# Mutating a nanobody against a Parabacteroides lipocalin-like protein

The target was a lipocalin-like domain-containing protein from Parabacteroides.

Target sequence: MIKKNILGLLFLLSTLCLFNSCEDDPYYDDRYDLTSALCSGTWSETYTTNNGEDCYHVLSFYPDWTGSDYYEFYRGNILVRRTEEAFRWHWDDDNYYYPNSIYMDFPDGTYSYFEDIQIRGFQLRGILDEIDVILTME

Starting nanobody binder, numbered sequentially along the chain: EVQLVESGGGLVQPGGSLRLSCTASGMISRFTLWGWYRQAPGNQRELAATIYNDGSTEYADSVKGRFTISRDKNTVYLQMNSLKPEDTAVYYCHLQKDLRGDPVRDYWGQGTQVTVSS

The predicted pose of the binder on its target:
């Protein structure tokens, strides 16, 4: 069985299911599967900031449309800053170029935008705040 | 992408008050800090007041006790009391965008003139 590019199937789901009833549309099922996968684990990445700090970043998405955004920053092997913020999230049905996109709304009234979300195996990929990211399930 | 629009400047007598506003276009993305710089004629642009994403604030020594920075959603305010002629400057709104915990991009408004003169 040849598996299709999940991105193409998920593109169609985002326009139909979150605002109106969907009547057994396979794109709804793909969106449901993507939502379930996104919520099934904790996603982490590491990178170095422009200021030379090493960052450990953890994203969690929960089925109740909340999430957790967690950071640790290291200079050398010394933890210099740690933050954790809850957020609310929702699919953005108005992005026709990247249909699997999420707004992440934070309590201070700001947002993050996660576009072109793809899950393959244990990897979550996309564009987070204009940066291409690959996060790994923990 | 983010556009910052200042307002509220003007001419005021010494001891008077002004309130500056800076509004960001659209929903505001994550930021590290948002605040105000000022530039008097012949001088370099200098910090006046900053509010951080955790709500904490920082002020230049020359304005402490007289200026108050605050934020409401996509607008930041600078309440300026007990104004002195030395406060005469163009005031610039400044936002430092946060990309994945990295403060990588600065945005500046076009400036609003504050003149303190009798």
């Amino acid at each position: 069985m040849i598996k299709k590019n999940i991105l193409g199937l998920l593109f169609l789901l985002s326009t139909l299911c979150l605002f109106n009833s969907c009547e057994d549309d396979p794109y709804y099922d793909d969106r449901y599967d993507l939502t379930s996968a996104l919520c099934s684990g904790t996603w982490s990445e590491t990178y170095t900031t422009n200021n030379g700090e090493d960052c450990y970043h953890v994203l969690s998405f929960y089925p109740d449309w909340t999430g957790s955004d967690y950071y640790e920053f290291y200079r050398g092997n010394i933890l210099v800053r740690r933050t954790e913020e809850a957020f609310r999230w929702h699919w953005d049905d108005d992005n026709y170029y990247y249909p699997n996109s999420i707004y992440m709304d934070f309590p201070d009234g700001t947002y993050s935008y996660f576009e072109d979300i793809q899950i393959r195996g244990f990897q979550l990929r996309g564009i987070l705040d204009e940066i291409d990211v690959i996060l790994t399930m923990e | 992408e983010v556009q910052l629009v200042e307002s509220g400047g003007g001419l005021v007598q010494p001891g008077g008050s002004l309130r500056l506003s800076c509004t960001a276009s659209g929903m505001i993305s994550r930021f590290t800090l948002w605040g105000w710089y000022r530039q008097a004629p012949g001088n370099q642009r200098e910090l006046a007041a900053t509010i951080y994403n955790d709500g904490s604030t920082e002020y230049a020594d020359s304005v402490k006790g007289r200026f108050t920075i605050s934020r409401d959603k996509n607008t930041v305010y600078l309440q300026m009391n007990s104004l002195k002629p030395e406060d005469t400057a163009v005031y610039y709104c400044h936002l430092q965008k946060d990309l994945r915990g990295d403060p990588v991009r600065d945005y500046w408004g076009q400036g609003t003139q504050v003149t303190v003169s009798s």

Every structure and binding outcome here was a computed prediction, and none was measured experimentally.

## Candidate 1: arginine 30 to tryptophan, aspartate 102 to tryptophan

The two tryptophans were expected to hurt relative to the starting design. In the binder's CDR1 loop, Arg30 had formed a salt bridge with target Glu85 and rested against Phe106 and Tyr111. In CDR3, Asp102 had hydrogen-bonded to target Asn50. The mutant could not be placed reliably, but tryptophan has no charge to offer a glutamate, which may have contributed.

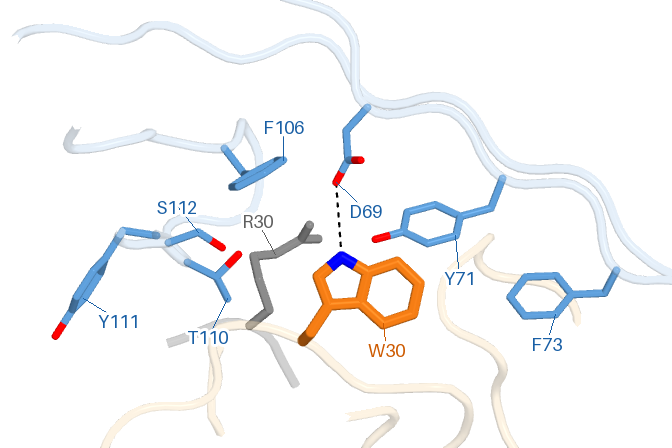
Arginine 30 to tryptophan, with the old side chain gray, the new one orange, and target residues including Phe106 and Tyr111 blue. In every panel, a dashed line is a polar contact in that particular model; some don't hold up in repeat predictions, and the text doesn't count them.

## Candidate 2: arginine 100 to threonine, glycine 101 to tyrosine

This CDR3 pair underperformed the start in silico. Binder Arg100 had paired with target Glu45 and lain against Tyr47, Leu128, Ile131 and Val133, while binder Gly101 only grazed the surface. No dependable complex emerged, so lost charge pairing and crowding by tyrosine both remained possible causes.

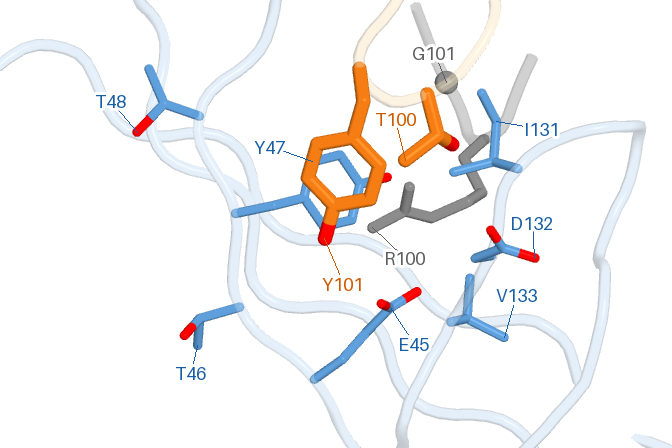
Arginine 100 to threonine and glycine 101 to tyrosine, overlaid near target Glu45 and Tyr47.

## Candidate 3: arginine 30 to tryptophan, arginine 100 to leucine

Replacing both arginines was expected to hurt. Their hydrophobic substitutes could not reproduce the salt bridges to target Glu85 and Glu45, and the binder's position became uncertain. The result suggested that greasy bulk was a poor exchange for positive charge on this acidic surface.

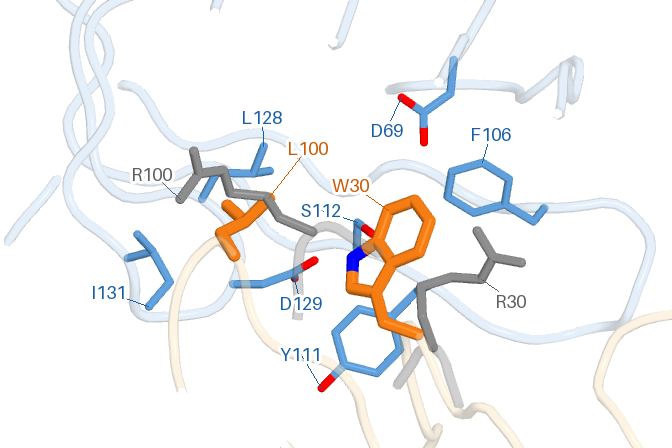
Arginine 30 to tryptophan and arginine 100 to leucine, overlaid near target Phe106 and Ile131.

## Candidate 4: methionine 27 to serine, isoleucine 28 to phenylalanine

With these CDR1 mutations the binder underperformed in silico, and the start remained the running best. Binder Met27 had leaned on target Tyr111, while binder Ile28 touched target Thr110 and shared a backbone hydrogen bond with Tyr111. Shrinking one side chain and enlarging its neighbor may have unsettled the loop, though no trustworthy structure showed how.

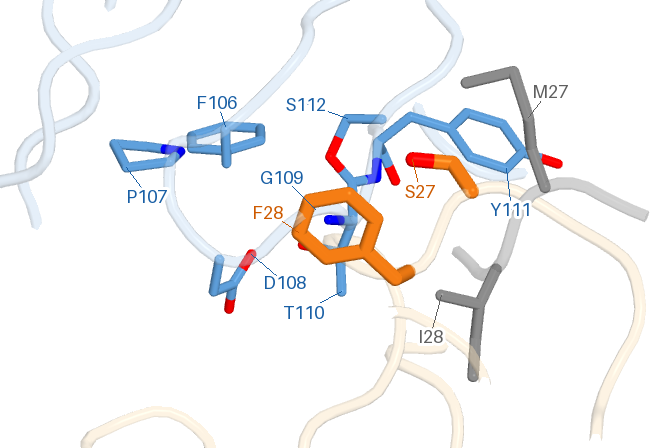
Methionine 27 to serine and isoleucine 28 to phenylalanine, overlaid near target Thr110 and Tyr111.

## Candidate 5: glycine 26 to arginine, phenylalanine 31 to isoleucine

This CDR1 pair far outperformed the start in silico and became the running best. Binder Gly26 had made no lasting contact, whereas arginine formed a salt bridge with target Glu115 and lay against Glu130. Binder Phe31 had rested on target Thr110, which isoleucine only brushed.

The binder also shifted. Its Met27 moved from target Tyr111 to Tyr113, and its Ile28 lost the backbone bond to Tyr111. Binder Ser29 left Tyr111 for target Ser112 and the Tyr113 backbone. The added charge, the smaller residue at position 31 or both could have driven the gain.

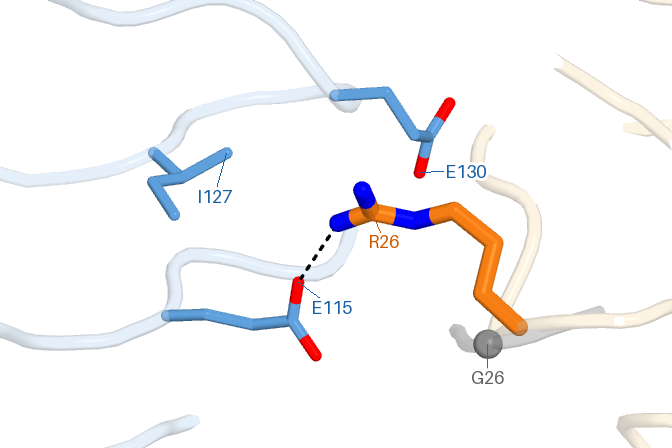
Glycine 26 to arginine, overlaid near target Glu115, Ile127 and Glu130.

## Candidate 6: arginine 30 to tyrosine, aspartate 102 to lysine

Against the new running best, these mutations were expected to hurt greatly. Binder Arg30 had been bridging target Glu85 and Asp108, a role neutral tyrosine could not fill. Lysine reversed the charge of a binder residue that had hydrogen-bonded to target Asn50 and Asn51. The new geometry was unresolved, and either change could have mattered.

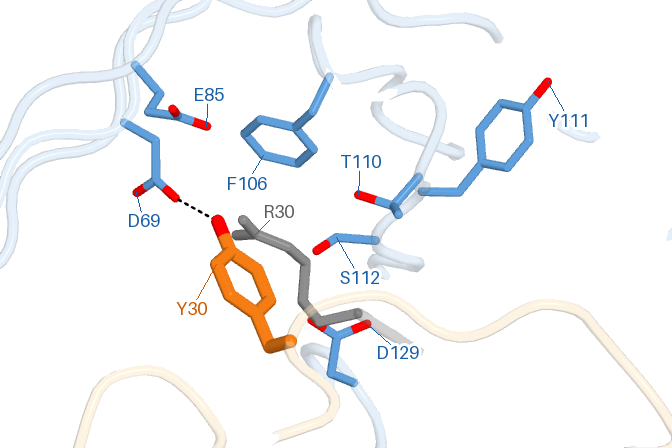
Arginine 30 to tyrosine, with target Glu85, Phe106 and Thr110.

## Candidate 7: serine 29 to threonine, proline 103 to asparagine

The candidate underperformed in silico by a wide margin. Binder Ser29 had hydrogen-bonded to target Asp129, Glu130 and the Tyr113 backbone, while Pro103 in CDR3 scarcely reached target Asn51. No reliable arrangement was found. Threonine's extra methyl may have disturbed the polar network, or losing proline may have loosened CDR3.

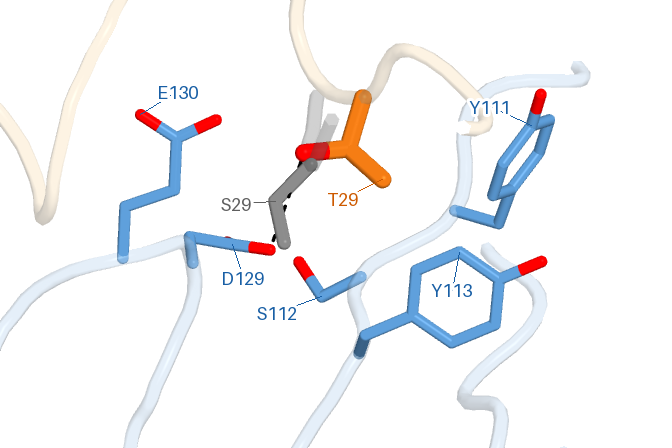
Serine 29 to threonine, with target Tyr113, Asp129 and Glu130.

## Candidate 8: glycine 55 to arginine, arginine 100 to proline

In silico, this pair strongly outperformed the running best, and both mutations were carried forward. Binder position 55, in CDR2, made no stable contact before or after. Pro100 gave up arginine's interactions with target Glu45, Tyr47 and His57 and settled against Tyr71. Binder Leu99 took over the packing against target Asp129, while binder Asp102 lost its bond to the target Asn50 backbone.

These contacts did not readily explain so large a gain. Proline may have stiffened CDR3 usefully, or Arg55 may have added long-range attraction to the acidic target.

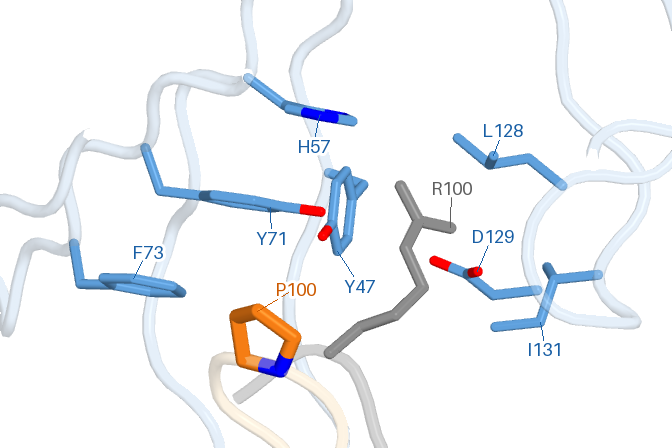
Arginine 100 to proline, with target Tyr47, His57 and Tyr71.

## Candidate 9: serine 29 to arginine, arginine 105 to asparagine

Together these were expected to hurt badly. Binder Arg105, in CDR3, had no persistent partner by this stage, so suspicion fell on position 29. Arginine was perhaps too long for serine's place beside target Asp129 and Glu130, despite its complementary charge, but the mutant's contacts could not be established.

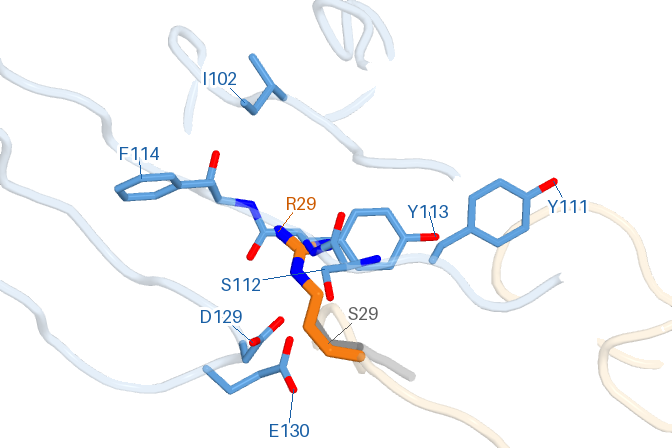
Serine 29 to arginine, overlaid near target Tyr113, Asp129 and Glu130.

## Candidate 10: asparagine 53 to isoleucine, glycine 101 to leucine

The two hydrophobic substitutions underperformed severely in silico. Binder Asn53, in CDR2, had touched target Thr110 and hydrogen-bonded to the Asp108 backbone, which an isoleucine side chain cannot do. Binder Gly101 had skimmed target Thr49, Phe73 and Arg81, where leucine may have lacked room. Without a credible complex, neither explanation could be preferred.

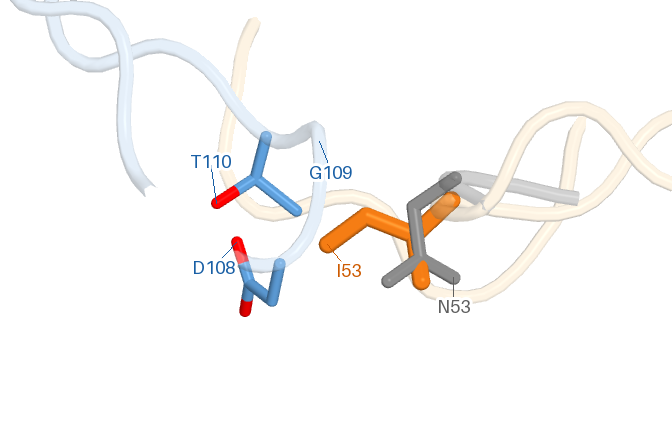
Asparagine 53 to isoleucine, overlaid near target Asp108, Gly109 and Thr110.

## Candidate 11: lysine 97 to leucine, leucine 99 to valine

These CDR3 mutations were expected to hurt substantially. Binder Lys97 had formed a salt bridge with target Glu130, and binder Leu99 had sat against target Asp129. Removing the charge seemed the likelier cause, although the mutant's placement was too uncertain to confirm it.

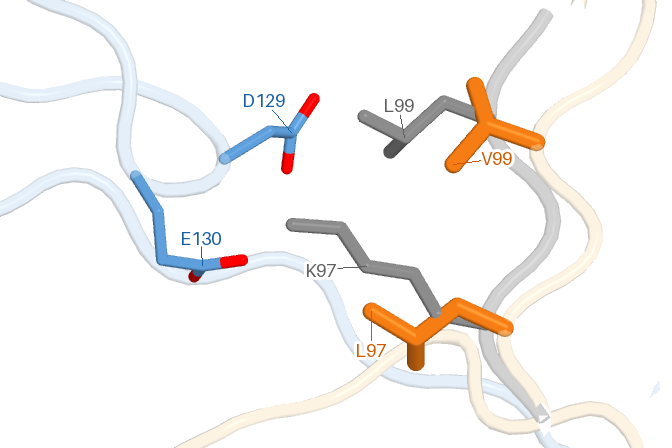
Lysine 97 to leucine and leucine 99 to valine, overlaid near target Asp129 and Glu130.

## Candidate 12: isoleucine 28 to threonine, serine 29 to glycine

Trimming both CDR1 residues gave a design that far underperformed in silico. Binder Ile28 had been only marginally engaged, whereas glycine removed the Ser29 hydroxyl beside target Asp129 and Glu130. No clear binding mode resulted, possibly reflecting lost hydrogen bonds and a floppier loop.

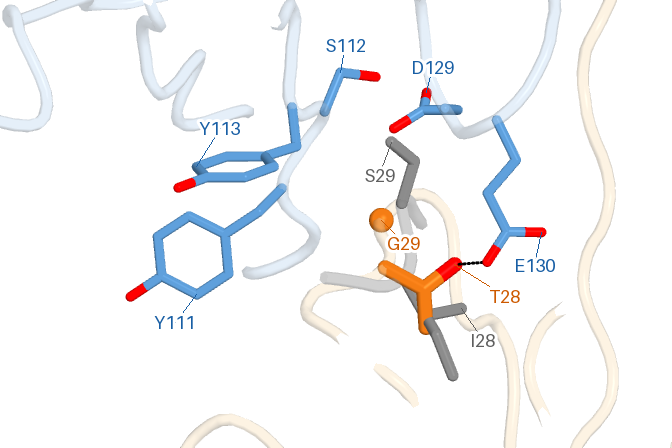
Isoleucine 28 to threonine and serine 29 to glycine, with target Tyr113 and Asp129.

## Candidate 13: leucine 99 to valine, aspartate 102 to tryptophan

This candidate roughly matched the running best in silico and was not kept. Binder Val99 preserved the contact with target Asp129. Binder Asp102 no longer had a steady partner, while tryptophan reached target Tyr47 and Ile131. Binder Arg30 also gained a salt bridge to target Asp69, yet the added contacts brought no net benefit. Valine's acceptability here hinted that losing Lys97 had caused candidate 11's decline.

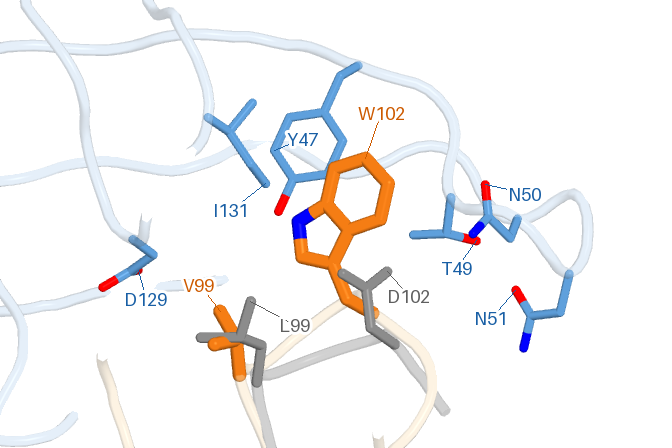
Leucine 99 to valine and aspartate 102 to tryptophan, with target Tyr47, Asp129 and Ile131.

## Candidate 14: arginine 30 to valine, threonine 32 to phenylalanine

The pair was expected to hurt considerably. Short, neutral valine could not replace the salt bridges from binder Arg30 to target Glu85 and Asp108. Neighboring binder Thr32 had lightly touched target Thr110, so phenylalanine might also have crowded that spot. The new contacts remained undetermined.

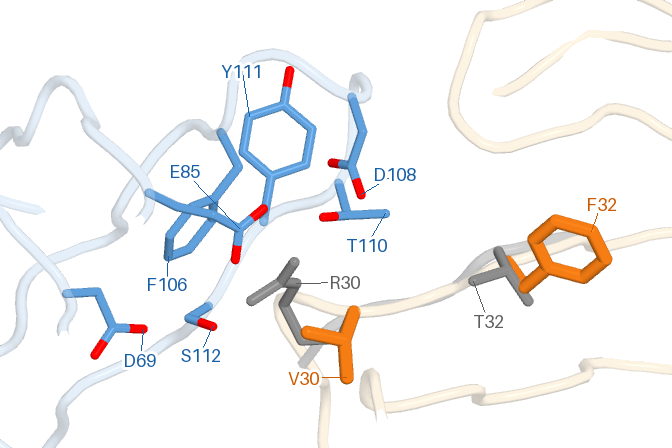
Arginine 30 to valine and threonine 32 to phenylalanine, overlaid near target Glu85 and Thr110.

## Candidate 15: serine 29 to asparagine, arginine 30 to threonine

These polar replacements underperformed heavily in silico. Binder Ser29 and Arg30 had together gripped the target strand from Thr110 to Tyr113 and the acids around it. The mutant had no well-defined position, suggesting that polarity without the matching length and charge was insufficient.

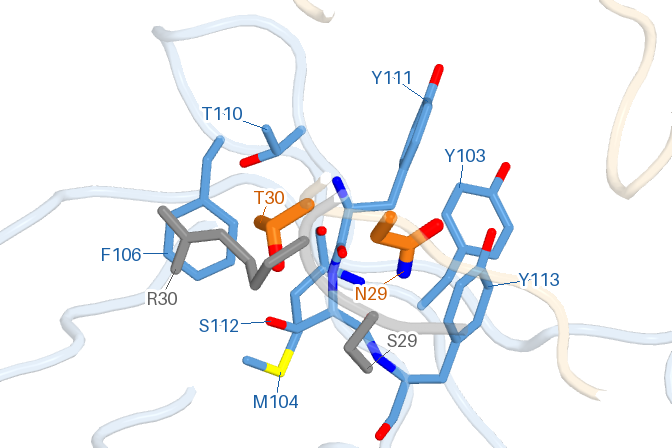
Serine 29 to asparagine and arginine 30 to threonine, overlaid near target Tyr111, Ser112 and Tyr113.

## Candidate 16: arginine 30 to serine, proline 103 to aspartate

This combination was expected to hurt sharply. Serine removed the binder's partner for target Glu85 and Asp108, while aspartate replaced a proline at the interface's fringe. Making the binder more negative plausibly worked against an acidic target, though no convincing complex was available to inspect.

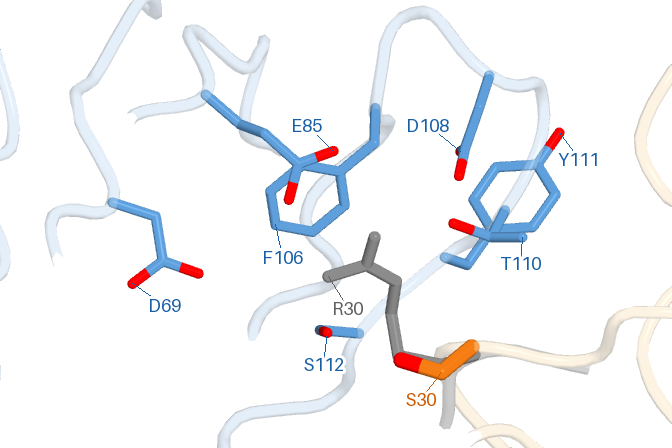
Arginine 30 to serine, overlaid near target Glu85, Phe106 and Asp108.

## Candidate 17: serine 29 to threonine, glycine 101 to arginine

In silico, the design greatly underperformed the running best. Binder Arg101, unlike the loosely engaged glycine, paired with target Glu45, hydrogen-bonded to His57 and lay against Tyr47 and Ile131. Binder Thr29 still bonded to target Asp129 but lost serine's side-chain bonds to Tyr113 and Glu130. Binder Arg30 and Asn53 both lost their bonds to target Asp108. These losses may have outweighed the new contacts.

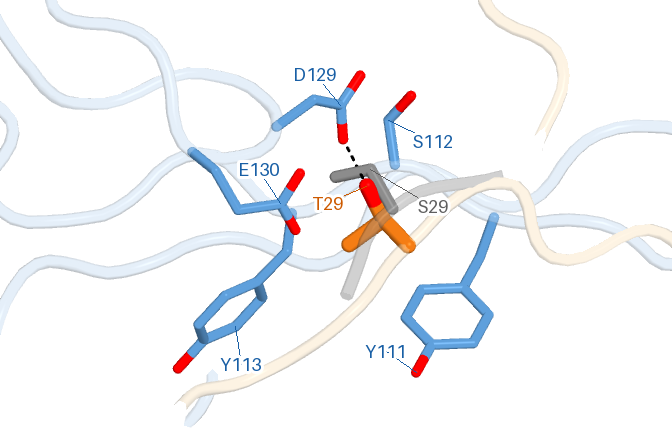
Serine 29 to threonine, with target Ser112, Tyr113 and Asp129.

## Candidate 18: isoleucine 28 to tyrosine, serine 29 to methionine

Enlarging both residues was expected to hurt severely. Binder Ile28 had merely skirted target Tyr113 and Glu130, and methionine lacked the hydroxyl behind Ser29's polar network. Excess bulk or lost hydrogen bonds could have been responsible, but the binder could not be positioned with confidence.

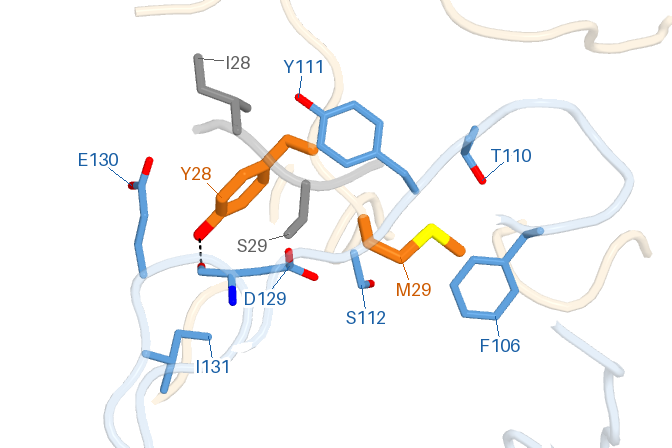
Isoleucine 28 to tyrosine and serine 29 to methionine, with target Ser112, Asp129 and Glu130.

## The resulting design and the target's preferences

Candidate 8 was the overall best, far outperforming the start in silico with a confidently predicted interface. It carried glycine 26 to arginine, phenylalanine 31 to isoleucine, glycine 55 to arginine and arginine 100 to proline.

Final sequence: EVQLVESGGGLVQPGGSLRLSCTASRMISRITLWGWYRQAPGNQRELAATIYNDRSTEYADSVKGRFTISRDKNTVYLQMNSLKPEDTAVYYCHLQKDLPGDPVRDYWGQGTQVTVSS

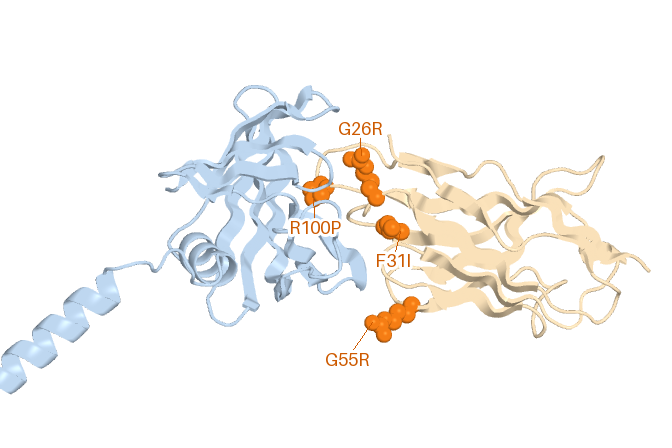
The final complex, with the target pale blue, the binder pale orange and side chains differing from the start as orange spheres.

The predictions favored an interface centered on CDR1. Binder position 29 suited a small hydrogen-bonding serine beside target Tyr113, Asp129 and Glu130, and binder position 30 suited a long, positive arginine reaching target Glu85 and Asp108. Polar support came from binder Asn53 at target Asp108 and binder Lys97 at target Glu130. The binder's nonpolar Met27, Leu99 and Pro100 rested on target Tyr113, Asp129 and Tyr71 respectively, and its framework Lys73 lay against target Tyr103 and Tyr113.

The retained mutations were favored as pairs, so none earned individual credit, and only Pro100 ranked among the final design's main contacts. Every candidate altering binder Ser29 or Arg30 underperformed, although each carried a second mutation. The predictions therefore argued against replacing either residue, against making binder positions 53 and 97 hydrophobic and, more tentatively, against enlarging Gly101 or replacing Pro103.